Target: biotin carboxyl carrier protein of acetyl-CoA carboxylase, from an Actinomycetes bacterium; the sequence may be a single domain of it.

Target sequence: MAEERKDGDSAALDGGHPIKAPLVGTFYRSSQPGAPPFVNEGDTVDAGQTVGIVEAMKLMNQVQADQAGKVSKILAEDGDWVEFEQTLMLLEPAG

Starting binder, the first current lead: SMIKKFVEAFYDRARATSDVNELIDIFLDLLDDMAKMSDDELKEALRELKKYDPNSDRFLLTFMKLHGFSEELYDRVENIANQ

Backbone model:
Amino acid sequence: MAEERKDGDSAALDGGHPIKAPLVGTFYRSSQPGAPPFVNEGDTVDAGQTVGIVEAMKLMNQVQADQAGKVSKILAEDGDWVEFEQTLMLLEPAG
Amino acid sequence: SMIKKFVEAFYDRARATSDVNELIDIFLDLLDDMAKMSDDELKEALRELKKYDPNSDRFLLTFMKLHGFSEELYDRVENIANQ
């Protein structure tokens, strides 16, 4: 029940900053099949860093982190259909 | 056809950018131009777009709804998709 830890986190409700899908489409964690993922859980990212791709109407759209942080959880799986504003992953605050 | 070339030009333009905000603007421009089409032209445009991605009409309907685009175009596209 305290499983979320967000309620008990010292960050108080800031269990993570969501990185959201900018368009509806298919989510990919890497630039092409077989390539390593852009990011993994535990990685530190900078603002503007590419963290995934959403393919819309066969157009590839880079998903960029809007702030620096540490990837705490990746919620969308490779190949998932994602919706506009769907949370793809969470960042912990950088500081 | 003119519509086929129009769709090809949309994809050429859309493929040239890596900026999602620019891509959104390109989709909005596409929809603005589609709103000016006759129903026959619009049907052809949707058919051409579906050659690139069979889910194009579903995407455009979702996009229009989420971005608050014209209800009139939305209804026309939905009508064609149900034909």

Nothing here was measured in a lab: the structures are computed, and each effect is called from how a structure prediction model scores the interface. Each mutant is built on the current lead, which changes only when a mutant is predicted to bind better.

The first mutant carries D53→Y. D53 sits in the loop before the binder's helix 4, where it H-bonds to the backbone of target M57 and touches M57 and K58. If D53→Y is made, the binder is predicted to bind the target worse, so D53 stays. Y53 has no reliably modelled position, so its contacts can't be read. Tyrosine lacks aspartate's negative charge, which probably suits the neighbourhood of the positively charged K58.

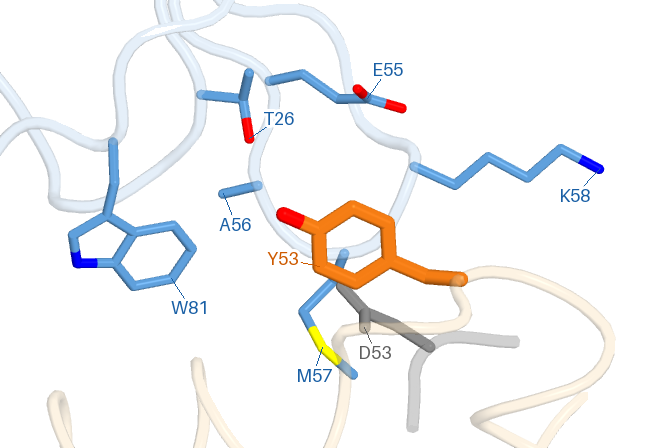
Close-up of D53→Y, with the old side chain in gray, the new one in orange and target residues including M57 and K58 in blue. Each close-up shows one of several predicted models, with close polar atoms joined by dashes; the text goes by what most predictions agree on, which may be fewer bonds.

The next mutant combines R15→S on helix 1 with L23→Y on helix 2. R15 only grazes target L59, while the binder's L23 sits against the target's own L23 and L59. Bearing both substitutions, the binder is predicted to bind the target less strongly, and neither is kept. Neither new side chain is placed with confidence. The larger, more polar tyrosine may fit poorly among leucines, but the pair doesn't show which mutation does the harm.

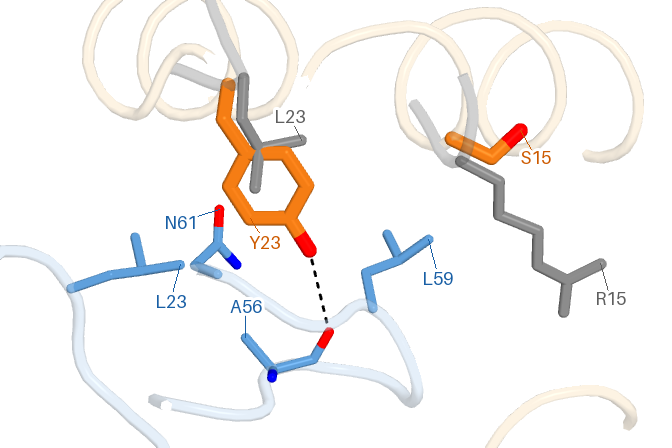
Close-up of L23→Y and R15→S, with target residues L23, A56, L59 and N61.

R15→M tests helix 1 at the same spot, where arginine has only that marginal contact with target L59. With the current lead as the baseline, R15→M is expected to keep affinity for the target about where it was, so R15 stays. M15 does make a firmer contact with L59, as expected of a greasy side chain beside another. That contact alone seems to add little.

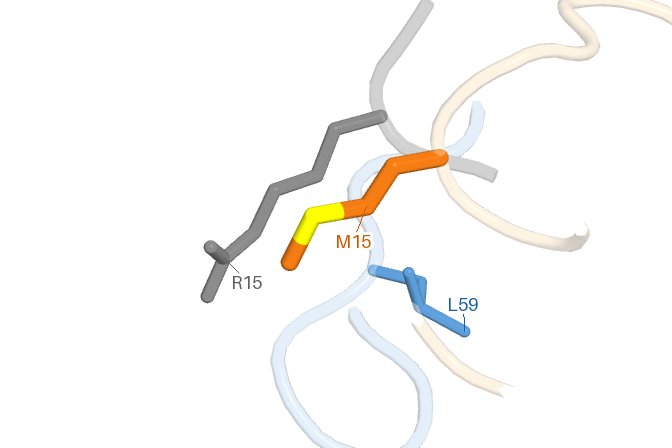
Close-up of R15→M beside target L59.

Two helix 2 residues change next: V20→G and F27→P. V20 covers target P22 and L23, and F27 lies against M57 and L59. It is the double mutant whose binding is assessed here, and that binding is predicted to be far weaker than that of the current lead, which stands. Neither new residue has a trustworthy position. Both mutations remove greasy surface, and glycine and proline both tend to destabilize helices, so either or both could be responsible.

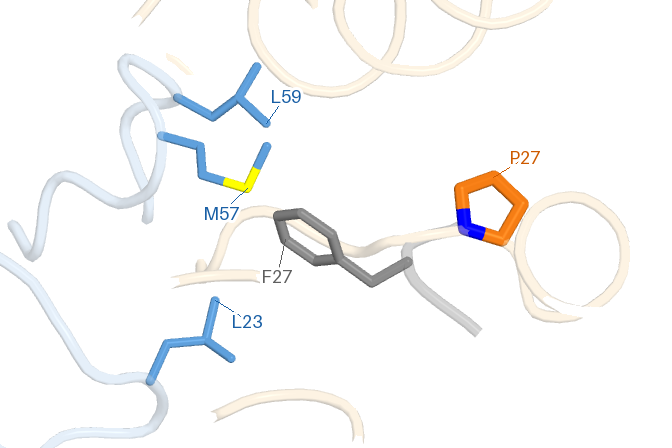
Close-up of F27→P laid onto the earlier design's pose, with target residues L23, M57 and L59.

Y11→V is on helix 1. Y11 H-bonds to the backbone of target M57 and also lies against M57 and L59. Applied to this binder, Y11→V is predicted to be strongly detrimental to binding the target, and Y11 is retained. V11 can't be placed reliably. Valine is greasy but smaller, and has no hydroxyl with which to replace the H-bond, which likely matters here.

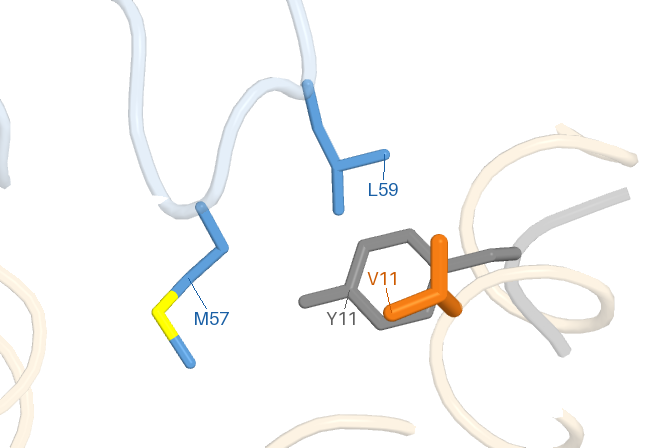
Close-up of Y11→V, with target residues M57 and L59.

The same tyrosine is changed again as Y11→H, this time with S56→T at the start of helix 4. Y11 has the contacts just described; S56 makes only a marginal one with target M57. Looked at the pair today. Predicted call: strongly reduces binding, so both original residues stay. Neither replacement has a dependable pose. Histidine is aromatic and polar but, like valine, lacks tyrosine's hydroxyl. That fits both Y11 mutants, though S56→T could contribute in this one.

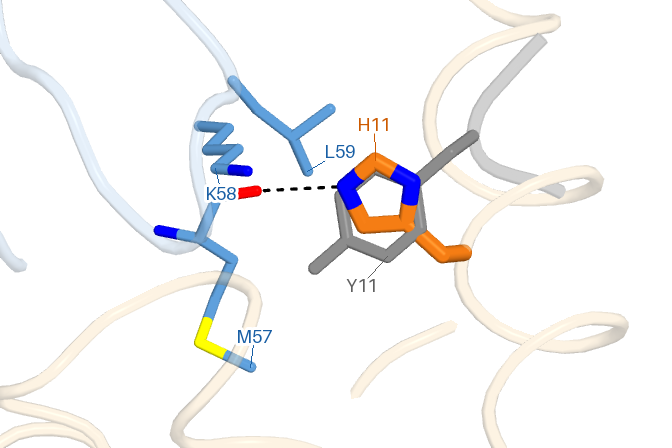
Close-up of Y11→H, with target residues M57, K58 and L59.

F27→Y returns to helix 2, where F27 lies against target M57 and L59. If F27→Y is made, the binder is predicted to bind the target about equally well, and F27 remains in the lead. Y27 keeps both contacts, reaches target L23 and H-bonds to the backbone of A56. Around it, F10 and S56 gain contact with M57 while Y11 loses its own. The added polar contact brings no predicted gain, and the contacts don't say why.

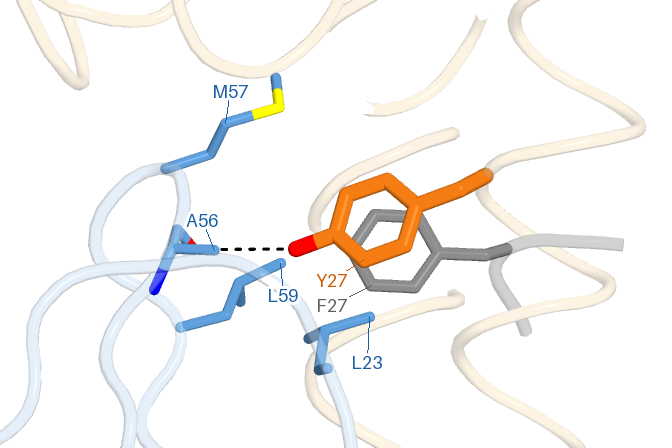
Close-up of F27→Y, with target residues L23, A56, M57 and L59.

Y52→I is at the end of helix 3, where Y52 has only a slight contact with target K58. Bearing the Y52→I substitution, the binder is predicted to bind the target more strongly, and I52 is carried forward. Isoleucine settles more fully against K58, perhaps because its compact, greasy side chain suits the carbon chain of that lysine. S56 also gains contact with M57, while Y11 loses side-chain packing there.

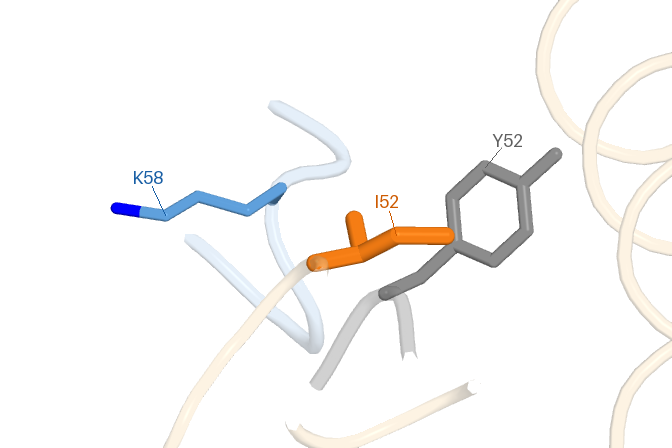
Close-up of Y52→I beside target K58.

N55→D changes a loop residue with no lasting target contact in the current lead. With that lead as the baseline, N55→D is expected to keep affinity for the target about level, so N55 stays. D55 has no lasting contact either. The mutation adds a negative charge, but apparently too far from the target to matter much.

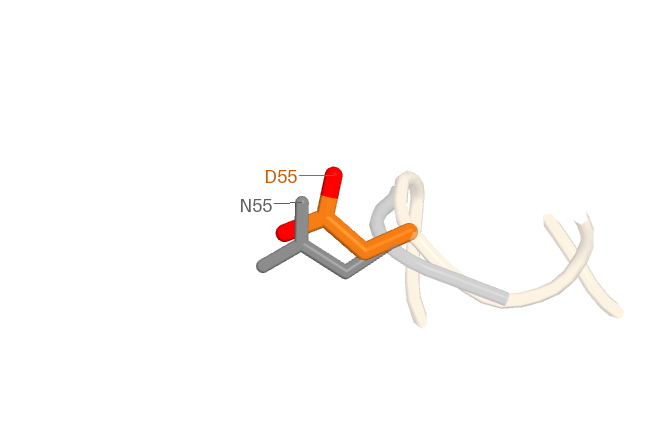
Close-up of N55→D, with no target residue close enough to be drawn.

A14→M is on helix 1, where the small A14 rests against target L59. It is the A14→M variant whose binding to the target is assessed here, and that binding is predicted to be far weaker than that of the current lead. A14 stays. M14 has no well-defined position. Methionine is greasy, so polarity is not the obvious problem; its extra size may be.

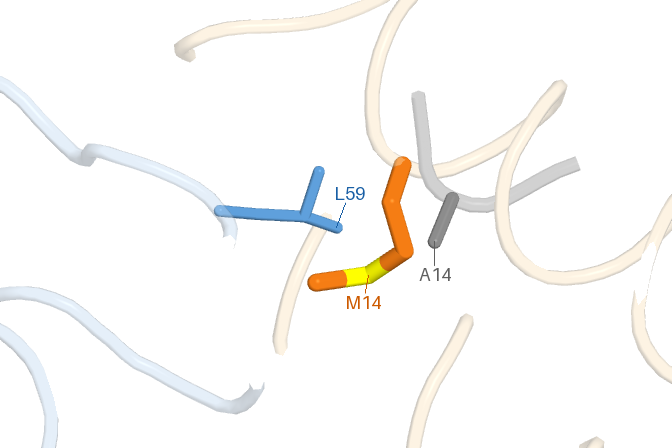
Close-up of A14→M beside target L59.

A14→I puts a different greasy side chain at the same place against L59. Applied to this binder, A14→I is predicted to be strongly detrimental to binding the target, and alanine is kept again. I14 isn't confidently placed either. Isoleucine is branched where methionine is not, yet both are much larger than alanine, which supports the idea that space is short here.

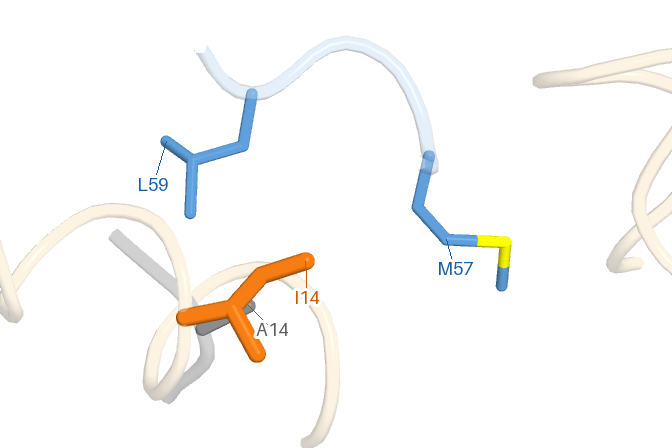
Close-up of A14→I, with target residues M57 and L59.

This mutant pairs L49→F on helix 3 with T62→E on helix 4. L49 touches target M57, and T62 touches V24. Looked at the pair today. Predicted call: enhances binding, and both mutations join the lead. F49 still meets M57, offering a broader aromatic surface. E62 keeps V24 and adds contact and an H-bond with W81, while N55 now reaches W81 and F10 regains L59. Either mutation could be behind the gain.

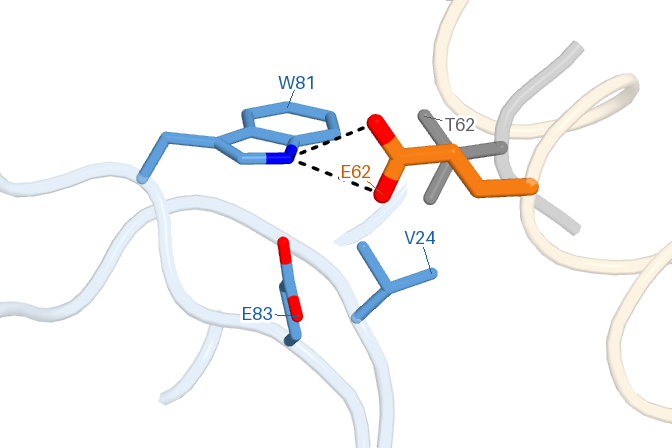
Close-up of T62→E, with target residues V24, W81 and E83.

L66→A trims a helix 4 residue that sits against target F84. If L66→A is made, the binder is predicted to bind the target better, and A66 enters the lead. The smaller side chain still touches F84, and neighbouring H67 now touches it too. A plausible reading is that removing bulk makes room for histidine's aromatic ring.

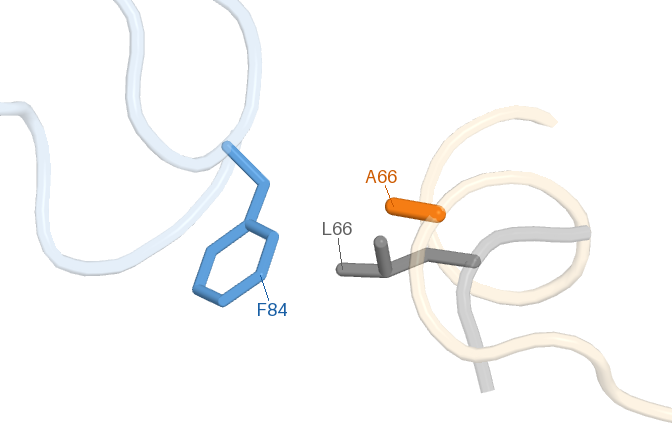
Close-up of L66→A beside target F84.

F59→L is also on helix 4. In the current lead F59 touches target L23, V24, A56 and M57. Bearing the F59→L substitution, the binder is predicted to bind the target with about unchanged strength, so F59 stays. L59 keeps V24, A56 and M57 and swaps L23 for W81. The binder's V20 and L23 each lose a target contact, yet the call is level. One greasy side chain seems able to stand in for the other.

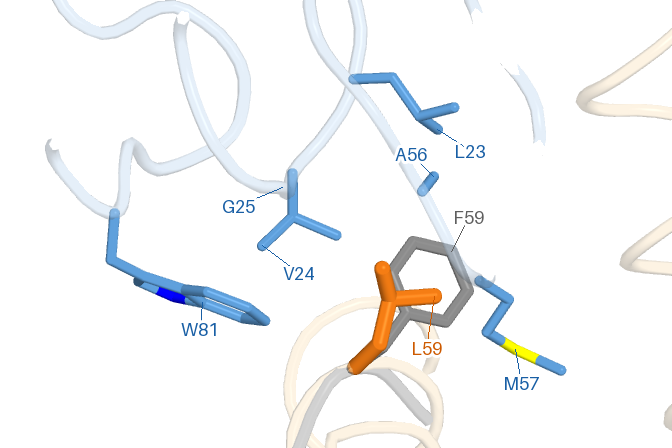
Close-up of F59→L, with target residues L23, V24, G25, A56, M57 and W81.

S56→I and R58→V come together on helix 4. S56 touches target M57, and R58 lies against W81. With the current lead as the baseline, the pair is expected to lower affinity for the target by a large margin, and neither is adopted. Both new residues keep their predecessors' contacts, but D53 loses an H-bond to the backbone of K58, and F59 and L60 each lose a contact. The loss of arginine's positive charge may matter, though the pair can't isolate it.

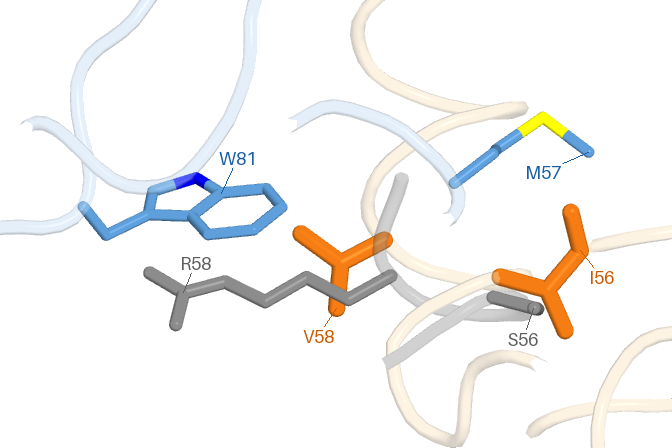
Close-up of R58→V and S56→I, with target residues M57 and W81.

R58→Y follows, along with I24→R on helix 2. R58 lies against target W81, while I24 only brushes P22 and L23. It is this double mutant whose binding is assessed here, and that binding is predicted to be far weaker than that of the current lead, which is unchanged. R24 H-bonds to the backbone of P22, and Y58 still touches W81. However, D53 loses its H-bonds to the backbones of M57 and K58, and E62 comes close to the like-charged E83. Tyrosine, like valine, lacks arginine's charge, but I24→R may share the blame.

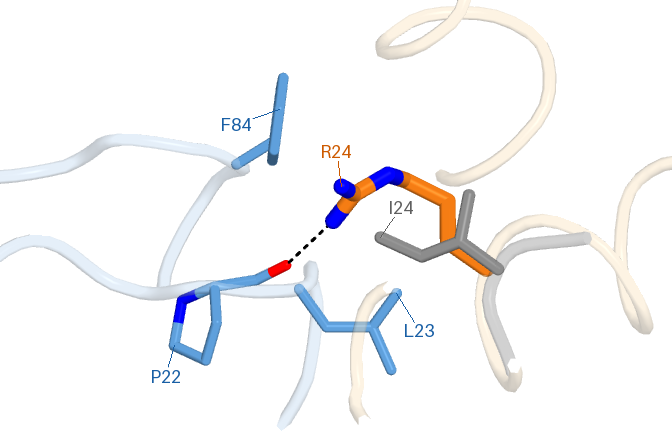
Close-up of I24→R, with target residues P22, L23 and F84.

I52→Y restores the starting residue on helix 3, and E62→T does the same on helix 4. I52 sits against target K58; E62 touches V24 and W81 and H-bonds to W81. Applied to this binder, the pair is predicted to be strongly detrimental to binding the target, so I52 and E62 stay. Y52 falls back to a glancing contact with K58. T62 touches V24, W81 and E83 but has no H-bond to W81. This agrees with the earlier gain from Y52→I, without separating the two mutations.

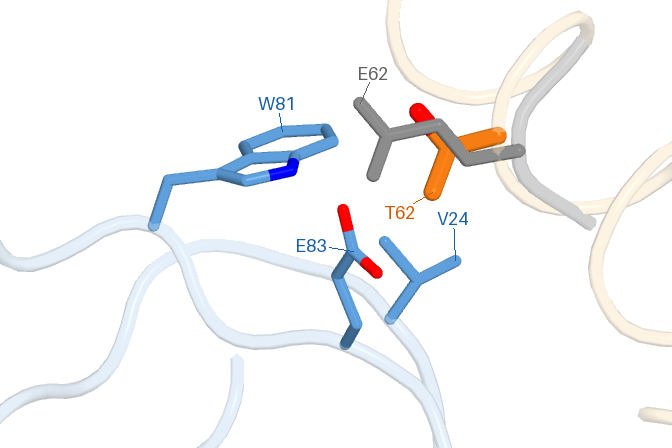
Close-up of E62→T, with target residues V24, W81 and E83.

M37→L changes a loop residue with no lasting target contact, alongside E62→S on helix 4, where E62 has the contacts just described. Looked at the pair today. Predicted call: does next to nothing to binding, so the lead stands. L37 still has no lasting contact, and S62 keeps only V24. Losing the W81 contacts without a clear penalty suggests that E62's H-bond isn't essential by itself, unless M37→L offsets the loss.

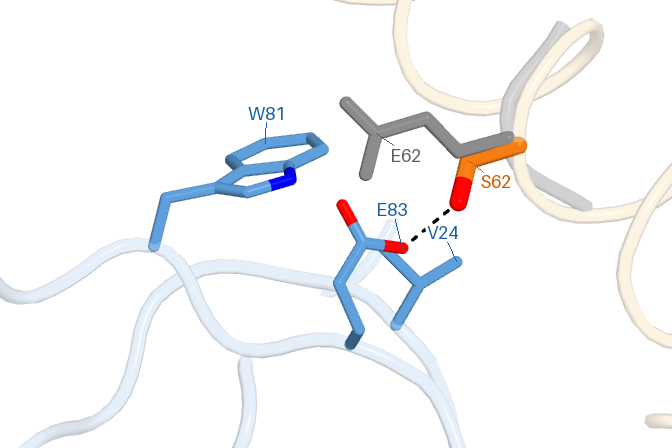
Close-up of E62→S, with target residues V24, W81 and E83.

The overall best is therefore the lead carrying Y52→I, L49→F, T62→E and L66→A, predicted to bind far more strongly than the starting binder.

Final binder: SMIKKFVEAFYDRARATSDVNELIDIFLDLLDDMAKMSDDELKEALREFKKIDPNSDRFLLEFMKAHGFSEELYDRVENIANQ

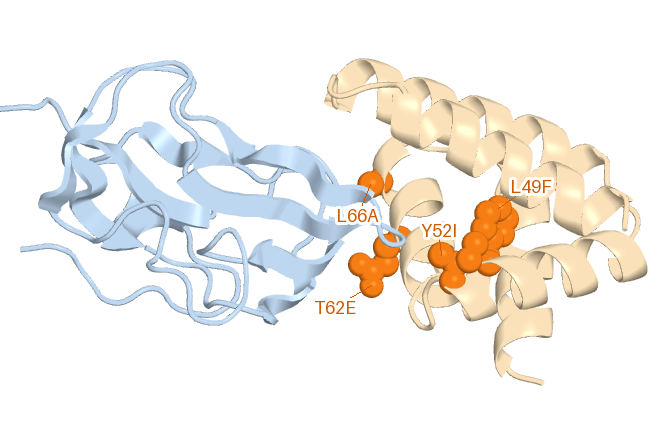
The whole final complex, with the target in pale blue, the binder in pale orange and the side chains that differ from the start as orange spheres.

On these predictions, the target favors a binder with a greasy face for its L23, V24, M57 and L59, plus a few well-placed polar groups. On helix 1, Y11 carries much of the interface: neither valine nor histidine replaces it, although histidine was tried only with S56→T. A14 needs to stay small. On helix 2, a large aromatic suits position 27, with or without a hydroxyl, while V20 and L23 supply greasy contacts that were challenged only in paired mutants.

Near K58, the predictions favor isoleucine over tyrosine at 52 and aspartate over tyrosine at 53. On helix 4, position 59 accepts phenylalanine or leucine, and position 66 does better with alanine than leucine against F84. Arginine at 58, beside W81, looks worth keeping, since both mutants that lose it fall far behind, but each carried a second mutation. Phenylalanine at 49 and glutamate at 62 arrived together, so their separate value is open, and serine at 62 looks tolerable. The main things to avoid are bulk at 14, the loss of tyrosine at 11 or aspartate at 53, and the assumption that an extra contact always improves predicted binding.